Designing a nanobody against a ribonuclease P protein

The target was the protein component of ribonuclease P from Alphaproteobacteria, possibly a single domain of it. The binding site spanned two helices and the loops following them.

Target: MASTCGRLKKRPEFLRVANHGSRSVMRGLVLQSAQRHGEDDDEPRIGFTVSKKVGNAVRRNRARRRLKAIADMLAPELAKAGCDYVIVGRYSAADRPFEKLVSDMRRAFLDPNPQRGRR

Starting nanobody: EVQLVESGGGLVQTGGSLRLSCTASGSLSRFSVIGWYRQVPGTQYELVAGIFRSGRIFYEDSVKGRFTISRDNAKNTLYLQMNSLKPEDTGMYYCAGRRKSTQEFSWGQGTQVTVSS

Backbone model:
């Protein structure tokens, strides 16, 4: 089955997920998620950010590329319909062994009890 | 409504084996992913292994090489073969699947696995 997963590009979209969503914290990343309301489009969408604690631009670009590659592998089967996600690269995202980072993302998508971001 | 029922837990010595079964009251194809979680009381659930609807299998690092997940779609049954068991594998094992239609997890009641040193 061909997978379809949109991208978040605009700052207000990132802020909505951060402020109104839930989060799952793993060693190499944080997965933020929020259900969209009142929309018929159920395509999941994913945005990427990388903490400045990751390091310089070279390291941040490496982390972003690795997270995008892993998301392309996992999101088709794990991303929930109608949800927006933001994947935040943590300080280890550039260097963490690839399979460990894959495990982080899988565990995050399958977290049965994510922390709520707002009350 | 899909019910999940686990069986096959028990007491076993370090190095031993157990085979867990999870029988669903309906087709496994209703889940986008189905698998096993485990929990020591008072702790967070730990993902163990799962099968996507596509048939693709994954294992967490702590069990890779020792555990084997499989399914029999004709019997609506999911299996977990656990070999080379260690005391840290002790816990309540739950069959759980995320329903494609609702995006919510269905959980079994759990089966206890105790690995003595």
């Amino acid at each position: 089955m061909a997978s379809t997963c949109g991208r978040l590009k605009k700052r207000p979209e990132f802020l909505r997920v951060a402020n109104h969503g839930s989060r799952s914290v793993m060693r190499g990343l944080v997965l933020q998620s929020a259900q969209r309301h009142g929309e018929d489009d159920d395509e999941p969408r994913i945005g990427f950010t990388v903490s400045k604690k990751v390091g310089n631009a070279v390291r941040r670009n490496r982390a972003r590329r690795r997270l995008k590659a892993i998301a392309d592998m996992l999101a088709p089967e794990l991303a929930k319909a109608g949800c927006d996600y933001v994947i935040v690269g943590r300080y280890s995202a550039a260097d963490r062994p690839f399979e460990k980072l894959v495990s982080d993302m899988r565990r995050a998508f399958l977290d049965p009890n994510p922390q709520r971001g707002r009350r | 409504e899909v019910q999940l029922v686990e069986s096959g837990g028990g007491l076993v010595q370090t190095g031993g084996s157990l085979r867990l079964s999870c029988t669903a009251s309906g087709s496994l194809s209703r889940f986008s992913v189905i698998g096993w979680y485990r929990q020591v009381p008072g702790t967070q659930y730990e993902l163990v292994a799962g099968i996507f609807r596509s048939g693709r299998i994954f294992y967490e690092d702590s069990v890779k090489g020792r555990f084997t997940i499989s399914r029999d779609n004709a019997k609506n049954t999911l299996y977990l073969q656990m070999n080379s068991l260690k005391p840290e594998d002790t816990g309540m094992y739950y069959c759980a699947g995320r329903r494609k239609s609702t995006q919510e997890f269905s959980w079994g009641q759990g089966t206890q696995v105790t690995v003595s040193s």

Numbering is sequential along each chain, rather than by an antibody scheme. At the start, the binder's framework, CDR2 and CDR3 surrounded the target's hydrophobic Leu110 and Pro112 and reached charged neighbours, including Glu77, Lys80 and Arg106. All structures and outcomes were computed, and none was measured in a laboratory. Each trial changed the binder and was compared with the reference, the best design up to that point.

1. R56Q with F58M ranked lower than the starting design. In CDR2, Arg56 had formed a salt bridge with the target's Glu77, while Phe58 lay against its Arg106 and Leu110. The variant could not be placed reliably, and the loss of a charge could not be separated from the loss of a ring.

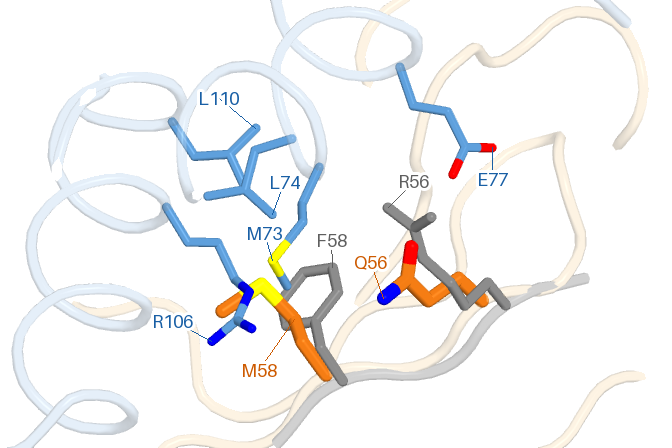
R56Q and F58M overlaid on the earlier pose near target Glu77, Arg106 and Leu110, with old side chains gray, new ones orange and target residues blue. In every panel, a dashed line is a polar contact in that particular model; the text counts only contacts that most of the models share.

2. F58V with F105Y ranked far lower. Both phenylalanines had touched the target's Leu110, one from CDR2 and one from CDR3. Valine shortened the first and tyrosine added a polar hydroxyl to the second. No dependable binding geometry emerged, and either change could have been responsible.

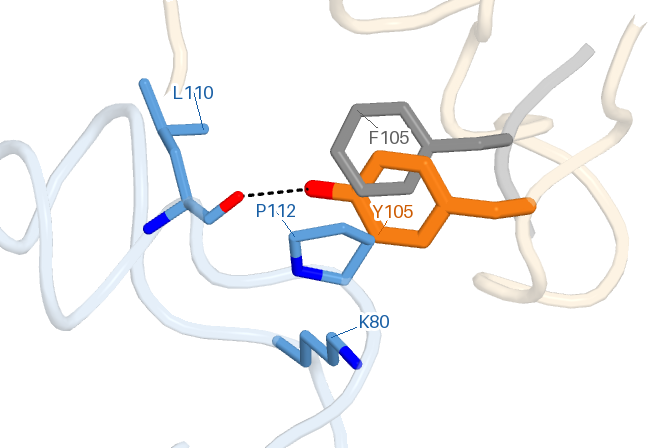
F105Y beside target Lys80, Leu110 and Pro112.

3. S54K with Q103I ranked lower. Ser54 in CDR2 had hydrogen-bonded to the target's Glu77, and Gln103 in CDR3 had rested against its Lys80. Lysine can pair with glutamate, but it is much longer than serine, and the uncertain model gave no evidence of such a pairing.

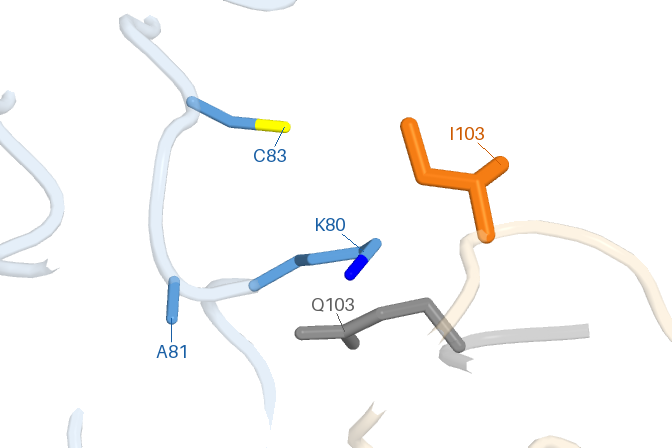
Q103I beside target Lys80, Ala81 and Cys83.

4. Q103D left the ranking about the same. Aspartate touched the target's Lys80 as glutamine had, without forming a salt bridge. Placing opposite charges near each other brought no evident gain, and the starting design remained the reference.

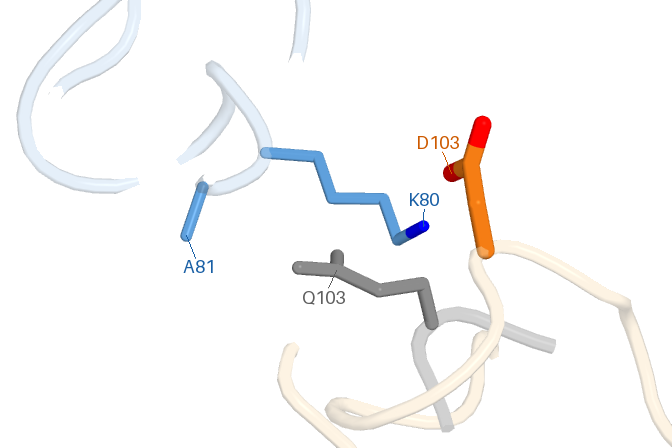
Q103D beside target Lys80 and Ala81.

5. F58S alone ranked far lower, and the binder's placement became uncertain. A phenyl ring can cover both a leucine and the hydrocarbon stretch of an arginine, here the target's Leu110 and Arg106. Small, polar serine probably left that surface uncovered.

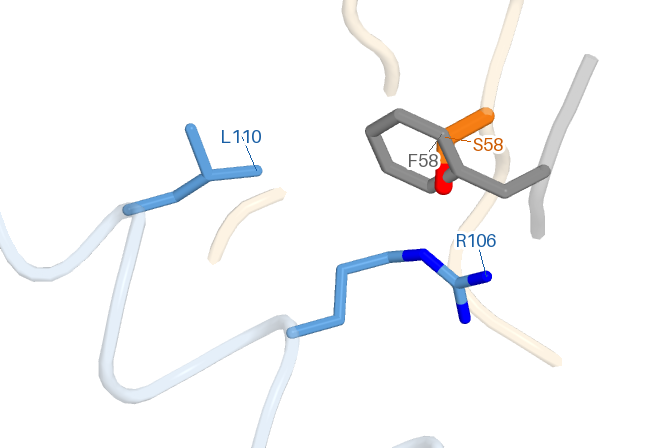
F58S beside target Arg106 and Leu110.

6. F105I also ranked far lower. Phe105 had leaned on the target's Leu110, whereas the isoleucine variant had no trustworthy pose. Both side chains are hydrophobic, so the ring's reach and flat shape probably mattered.

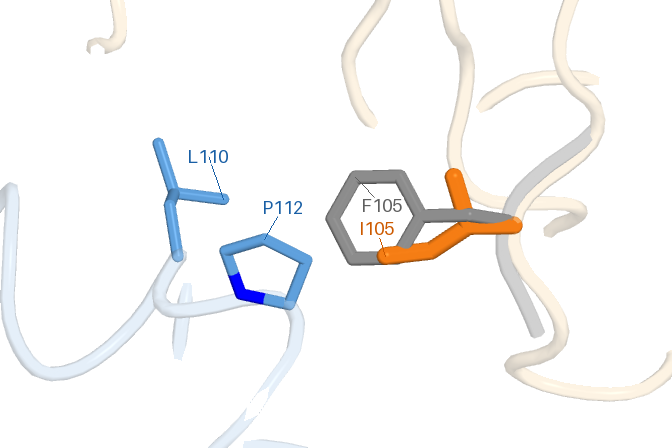
F105I overlaid on the earlier pose near target Leu110 and Pro112.

7. F52L ranked far higher and became the reference. Phe52 in CDR2 had touched the target's Glu77 and Leu78; leucine kept only the Glu77 contact. The salt bridge from binder Glu60 to target Arg106 also disappeared. The smaller side chain may have fitted more comfortably, but these lost contacts did not explain the gain.

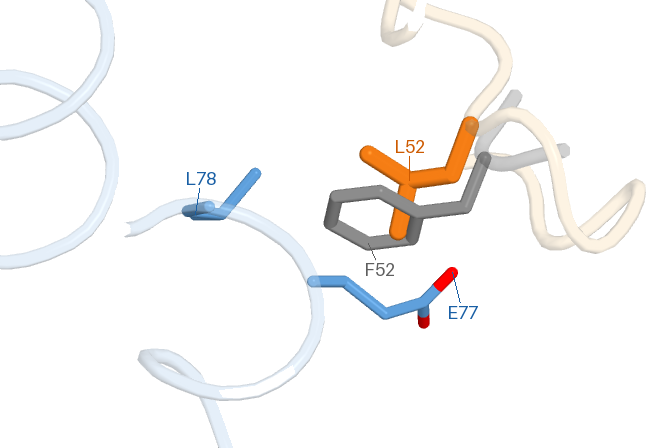
F52L beside target Glu77 and Leu78.

8. S54D with F58H ranked far lower, with no reliable pose. Aspartate put a negative charge where serine had bonded to the target's acidic Glu77. Histidine offered its Arg106 and Leu110 a smaller, more polar ring. Repulsion and poorer packing were both plausible causes.

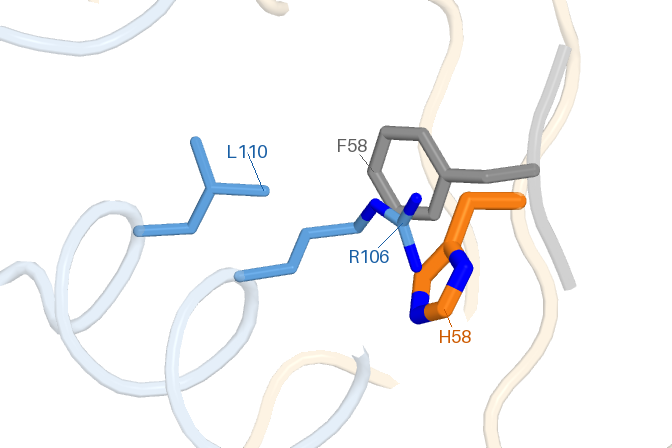
F58H beside target Arg106 and Leu110.

9. K100R ranked higher and joined F52L in the reference. This CDR3 change kept the positive charge while adding hydrogen-bond donors. Neither side chain touched the target consistently, however, so the contacts left the improvement unexplained.

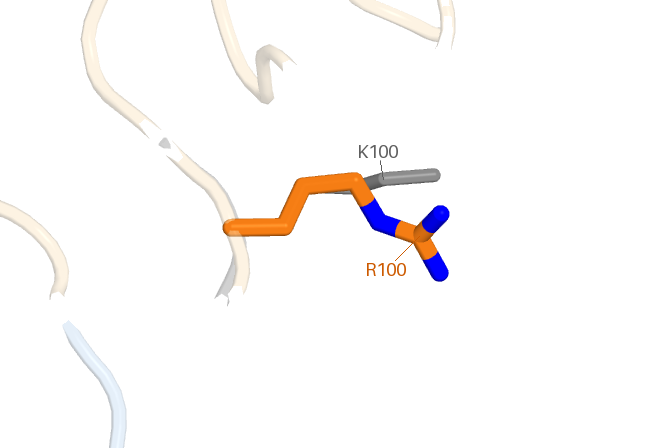
K100R, with no target residue close enough to be drawn.

10. F58I with Q103L ranked far lower, and the binder shifted. Ile58 still met the target's Arg106 but lost Leu110. Gln103 had by now touched target Lys80 and Ala81 and bonded to the Ala81 backbone; leucine lay against Lys80 and Cys83 without that bond. Other contacts vanished too, including the salt bridge from binder Asp61 to target Lys100, suggesting a widely disturbed fit.

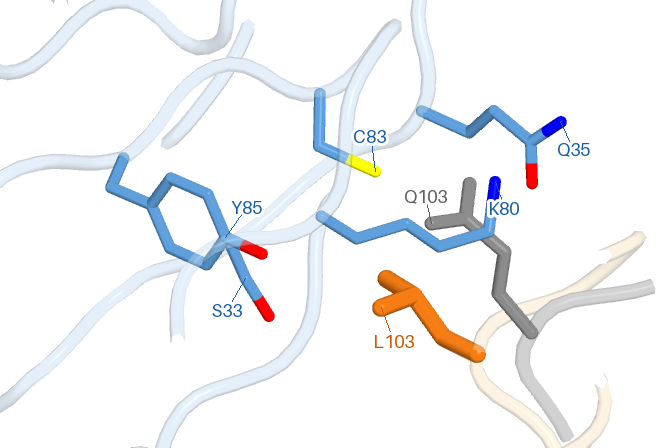
Q103L near target Lys80, Cys83 and Tyr85, with the earlier binder overlaid on the new pose.

11. F58N with R98L ranked far lower and gave no convincing complex. Arg98 in CDR3 had touched the target's Lys80 and hydrogen-bonded to the backbone of Leu78 and Phe109, bonds that a leucine side chain cannot make. Asparagine removed the ring at binder position 58, so the two effects were confounded.

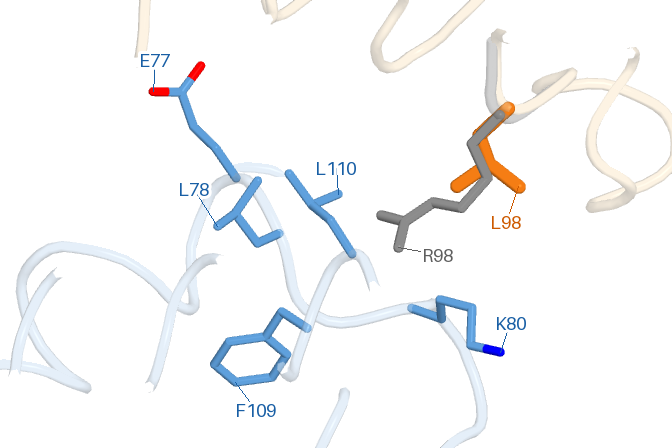
R98L overlaid on the earlier pose near target Leu78, Lys80 and Phe109.

12. R98Y alone ranked far lower. Tyrosine kept the contact with the target's Lys80 but made neither of arginine's backbone bonds, and binder Leu47 lost touch with target Arg107. In this version of the loop, the rigid ring apparently could not bring its hydroxyl to a partner.

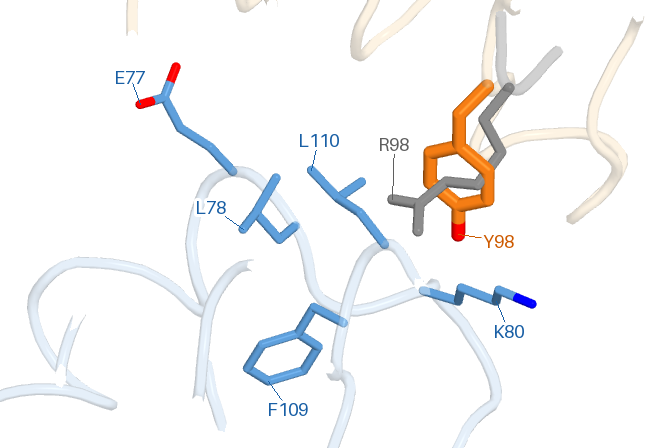
R98Y beside target Leu78, Lys80, Phe109 and Leu110.

13. With Q103G, the ranking scarcely moved. Glycine only grazed the target's Lys80 and gave up the interactions with Ala81, while binder Leu47 again lost target Arg107. These contacts seemed dispensable, and the reference was retained.

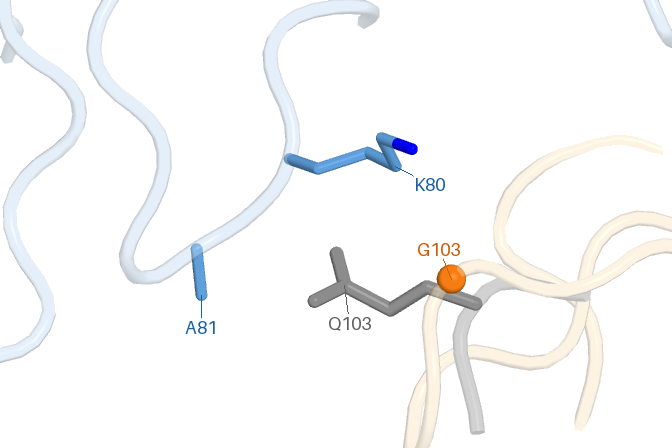
Q103G beside target Lys80 and Ala81.

14. F105Q ranked lower. The ring had covered the target's Leu110 and Pro112, whereas polar glutamine found no lasting contact. Binder Ser54 gained a backbone hydrogen bond with target Glu77, but binder Arg98 came close to the like-charged target Lys80. Lost nonpolar packing was the likeliest cause.

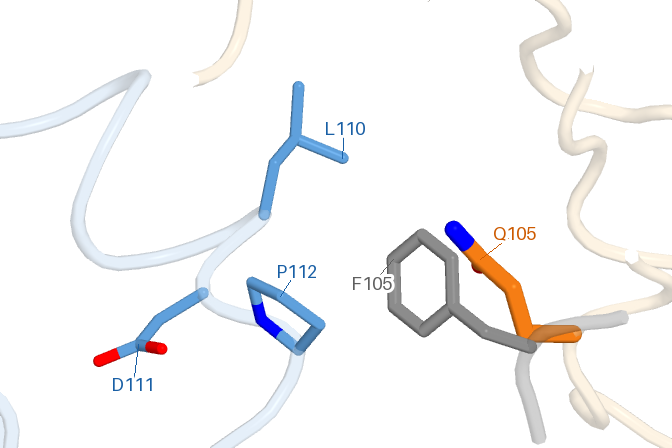
F105Q beside target Leu110, Asp111 and Pro112.

15. R98Y with Q103G ranked far higher, and both changes entered the reference. In place of arginine's contacts with target Lys80 and Phe109, Tyr98 packed against Leu78 and Leu110, while keeping a bond to the Leu78 backbone. Gly103 again just brushed Lys80. Binder Arg100 now bonded to target Ser3 and touched Glu77, and binder Glu60 regained its salt bridge to target Arg106. Neither change had helped alone against the same reference, so the gain needed both. Glycine probably gave CDR3 the room or flexibility to seat the tyrosine.

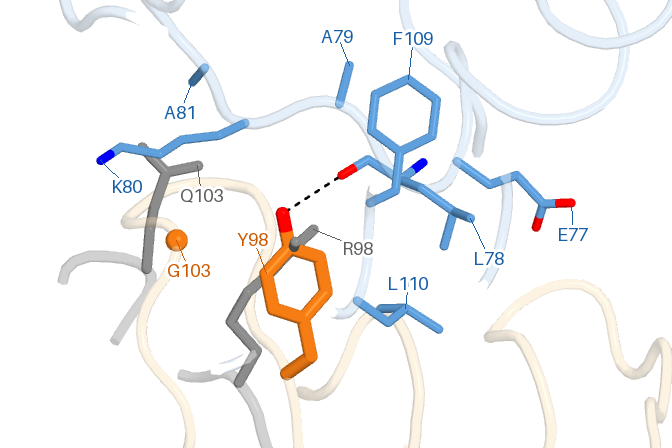
R98Y and Q103G beside target Glu77, Leu78, Lys80 and Leu110.

16. T102D ranked about level with the reference and was not kept. At this CDR3 position, threonine and aspartate both only skimmed the target's Lys80. The salt bridge from binder Glu60 to target Arg106 was lost again, with little apparent cost.

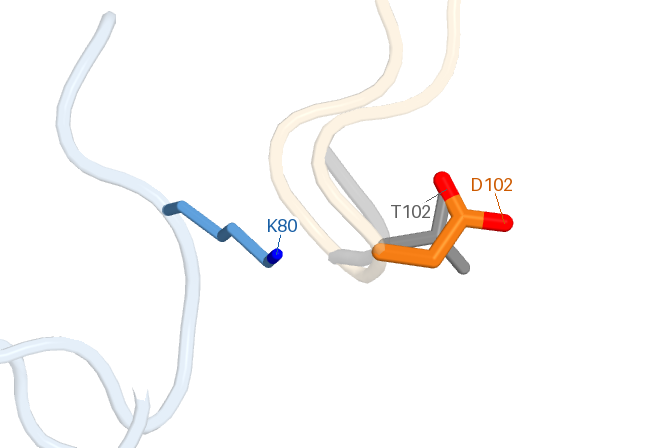
T102D beside target Lys80.

17. L52Y with F58L ranked far lower, leaving the pose unresolved. Tyrosine restored bulk beside the target's Glu77, where leucine had outperformed phenylalanine, and Leu58 removed the ring from its Arg106 and Leu110. Earlier trials made both changes suspect.

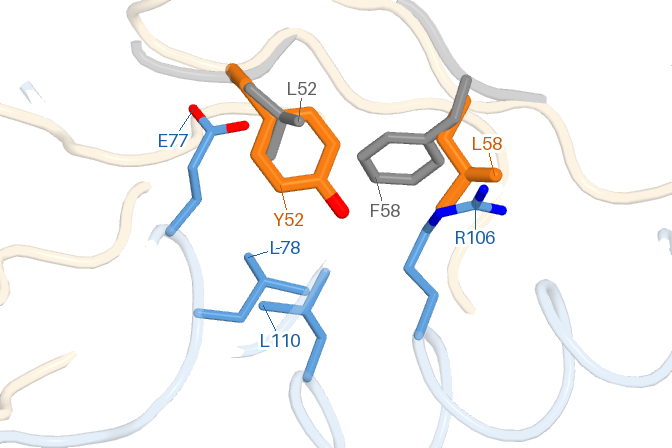
L52Y and F58L overlaid on the earlier pose near target Glu77, Leu78, Arg106 and Leu110.

18. G103D with F105K ranked far lower and could not be positioned with confidence. Lysine replaced a ring that had covered the target's Leu110, Asp111 and Pro112, probably a poor exchange on this largely nonpolar surface. Aspartate near target Lys80 had been tolerated before, but here it displaced the glycine that Tyr98 seemed to need.

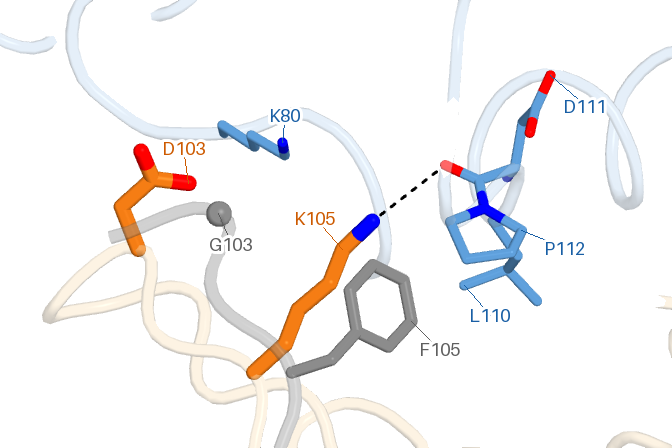
G103D and F105K beside target Lys80, Leu110, Asp111 and Pro112.

The best design came from trial 15 and carried F52L, R98Y, K100R and Q103G. It ranked far higher than the start, with a confidently predicted interface.

Final nanobody: EVQLVESGGGLVQTGGSLRLSCTASGSLSRFSVIGWYRQVPGTQYELVAGILRSGRIFYEDSVKGRFTISRDNAKNTLYLQMNSLKPEDTGMYYCAGYRRSTGEFSWGQGTQVTVSS

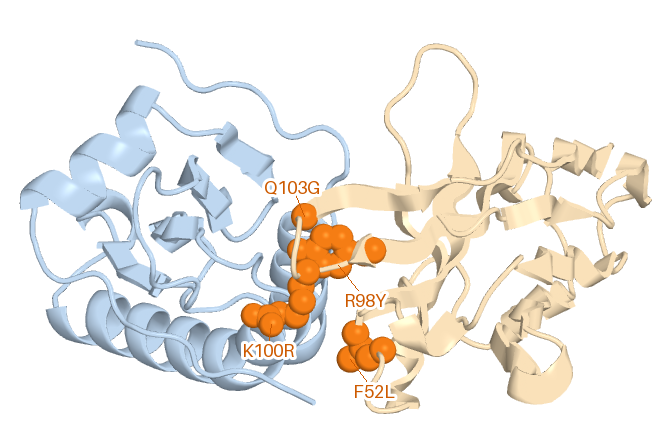
The final complex, with the target pale blue, the binder pale orange and side chains that differ from the start as orange spheres.

The predictions favored a hydrophobic enclosure around the target's Leu110 and Pro112. Binder Phe58 and Phe105 were central, since every trial that replaced either ranked lower, although Phe58 was changed alone only to serine. Binder Val33, Tyr37, Tyr45, Leu47 and Trp107 completed the enclosure but were never varied.

Around the target's Glu77 and Leu78, the predictions favored leucine at binder position 52, and tyrosine at 98 provided glycine occupied 103. Arginine was preferred at binder position 100, where it ultimately bonded to target Ser3 and the backbone of Pro76, Ala79 and Ala81. Polar partners lined the edges: binder Ser54 for target Glu77, Glu60 for target Ser103, Arg106 and Arg107, and Asp61 for target Lys100, though none was tested singly.

The changes to avoid were replacing either central phenylalanine, returning a ring to binder position 52, and introducing Tyr98 without Gly103. Adding a negative charge near the target's Lys80 offered no predicted benefit.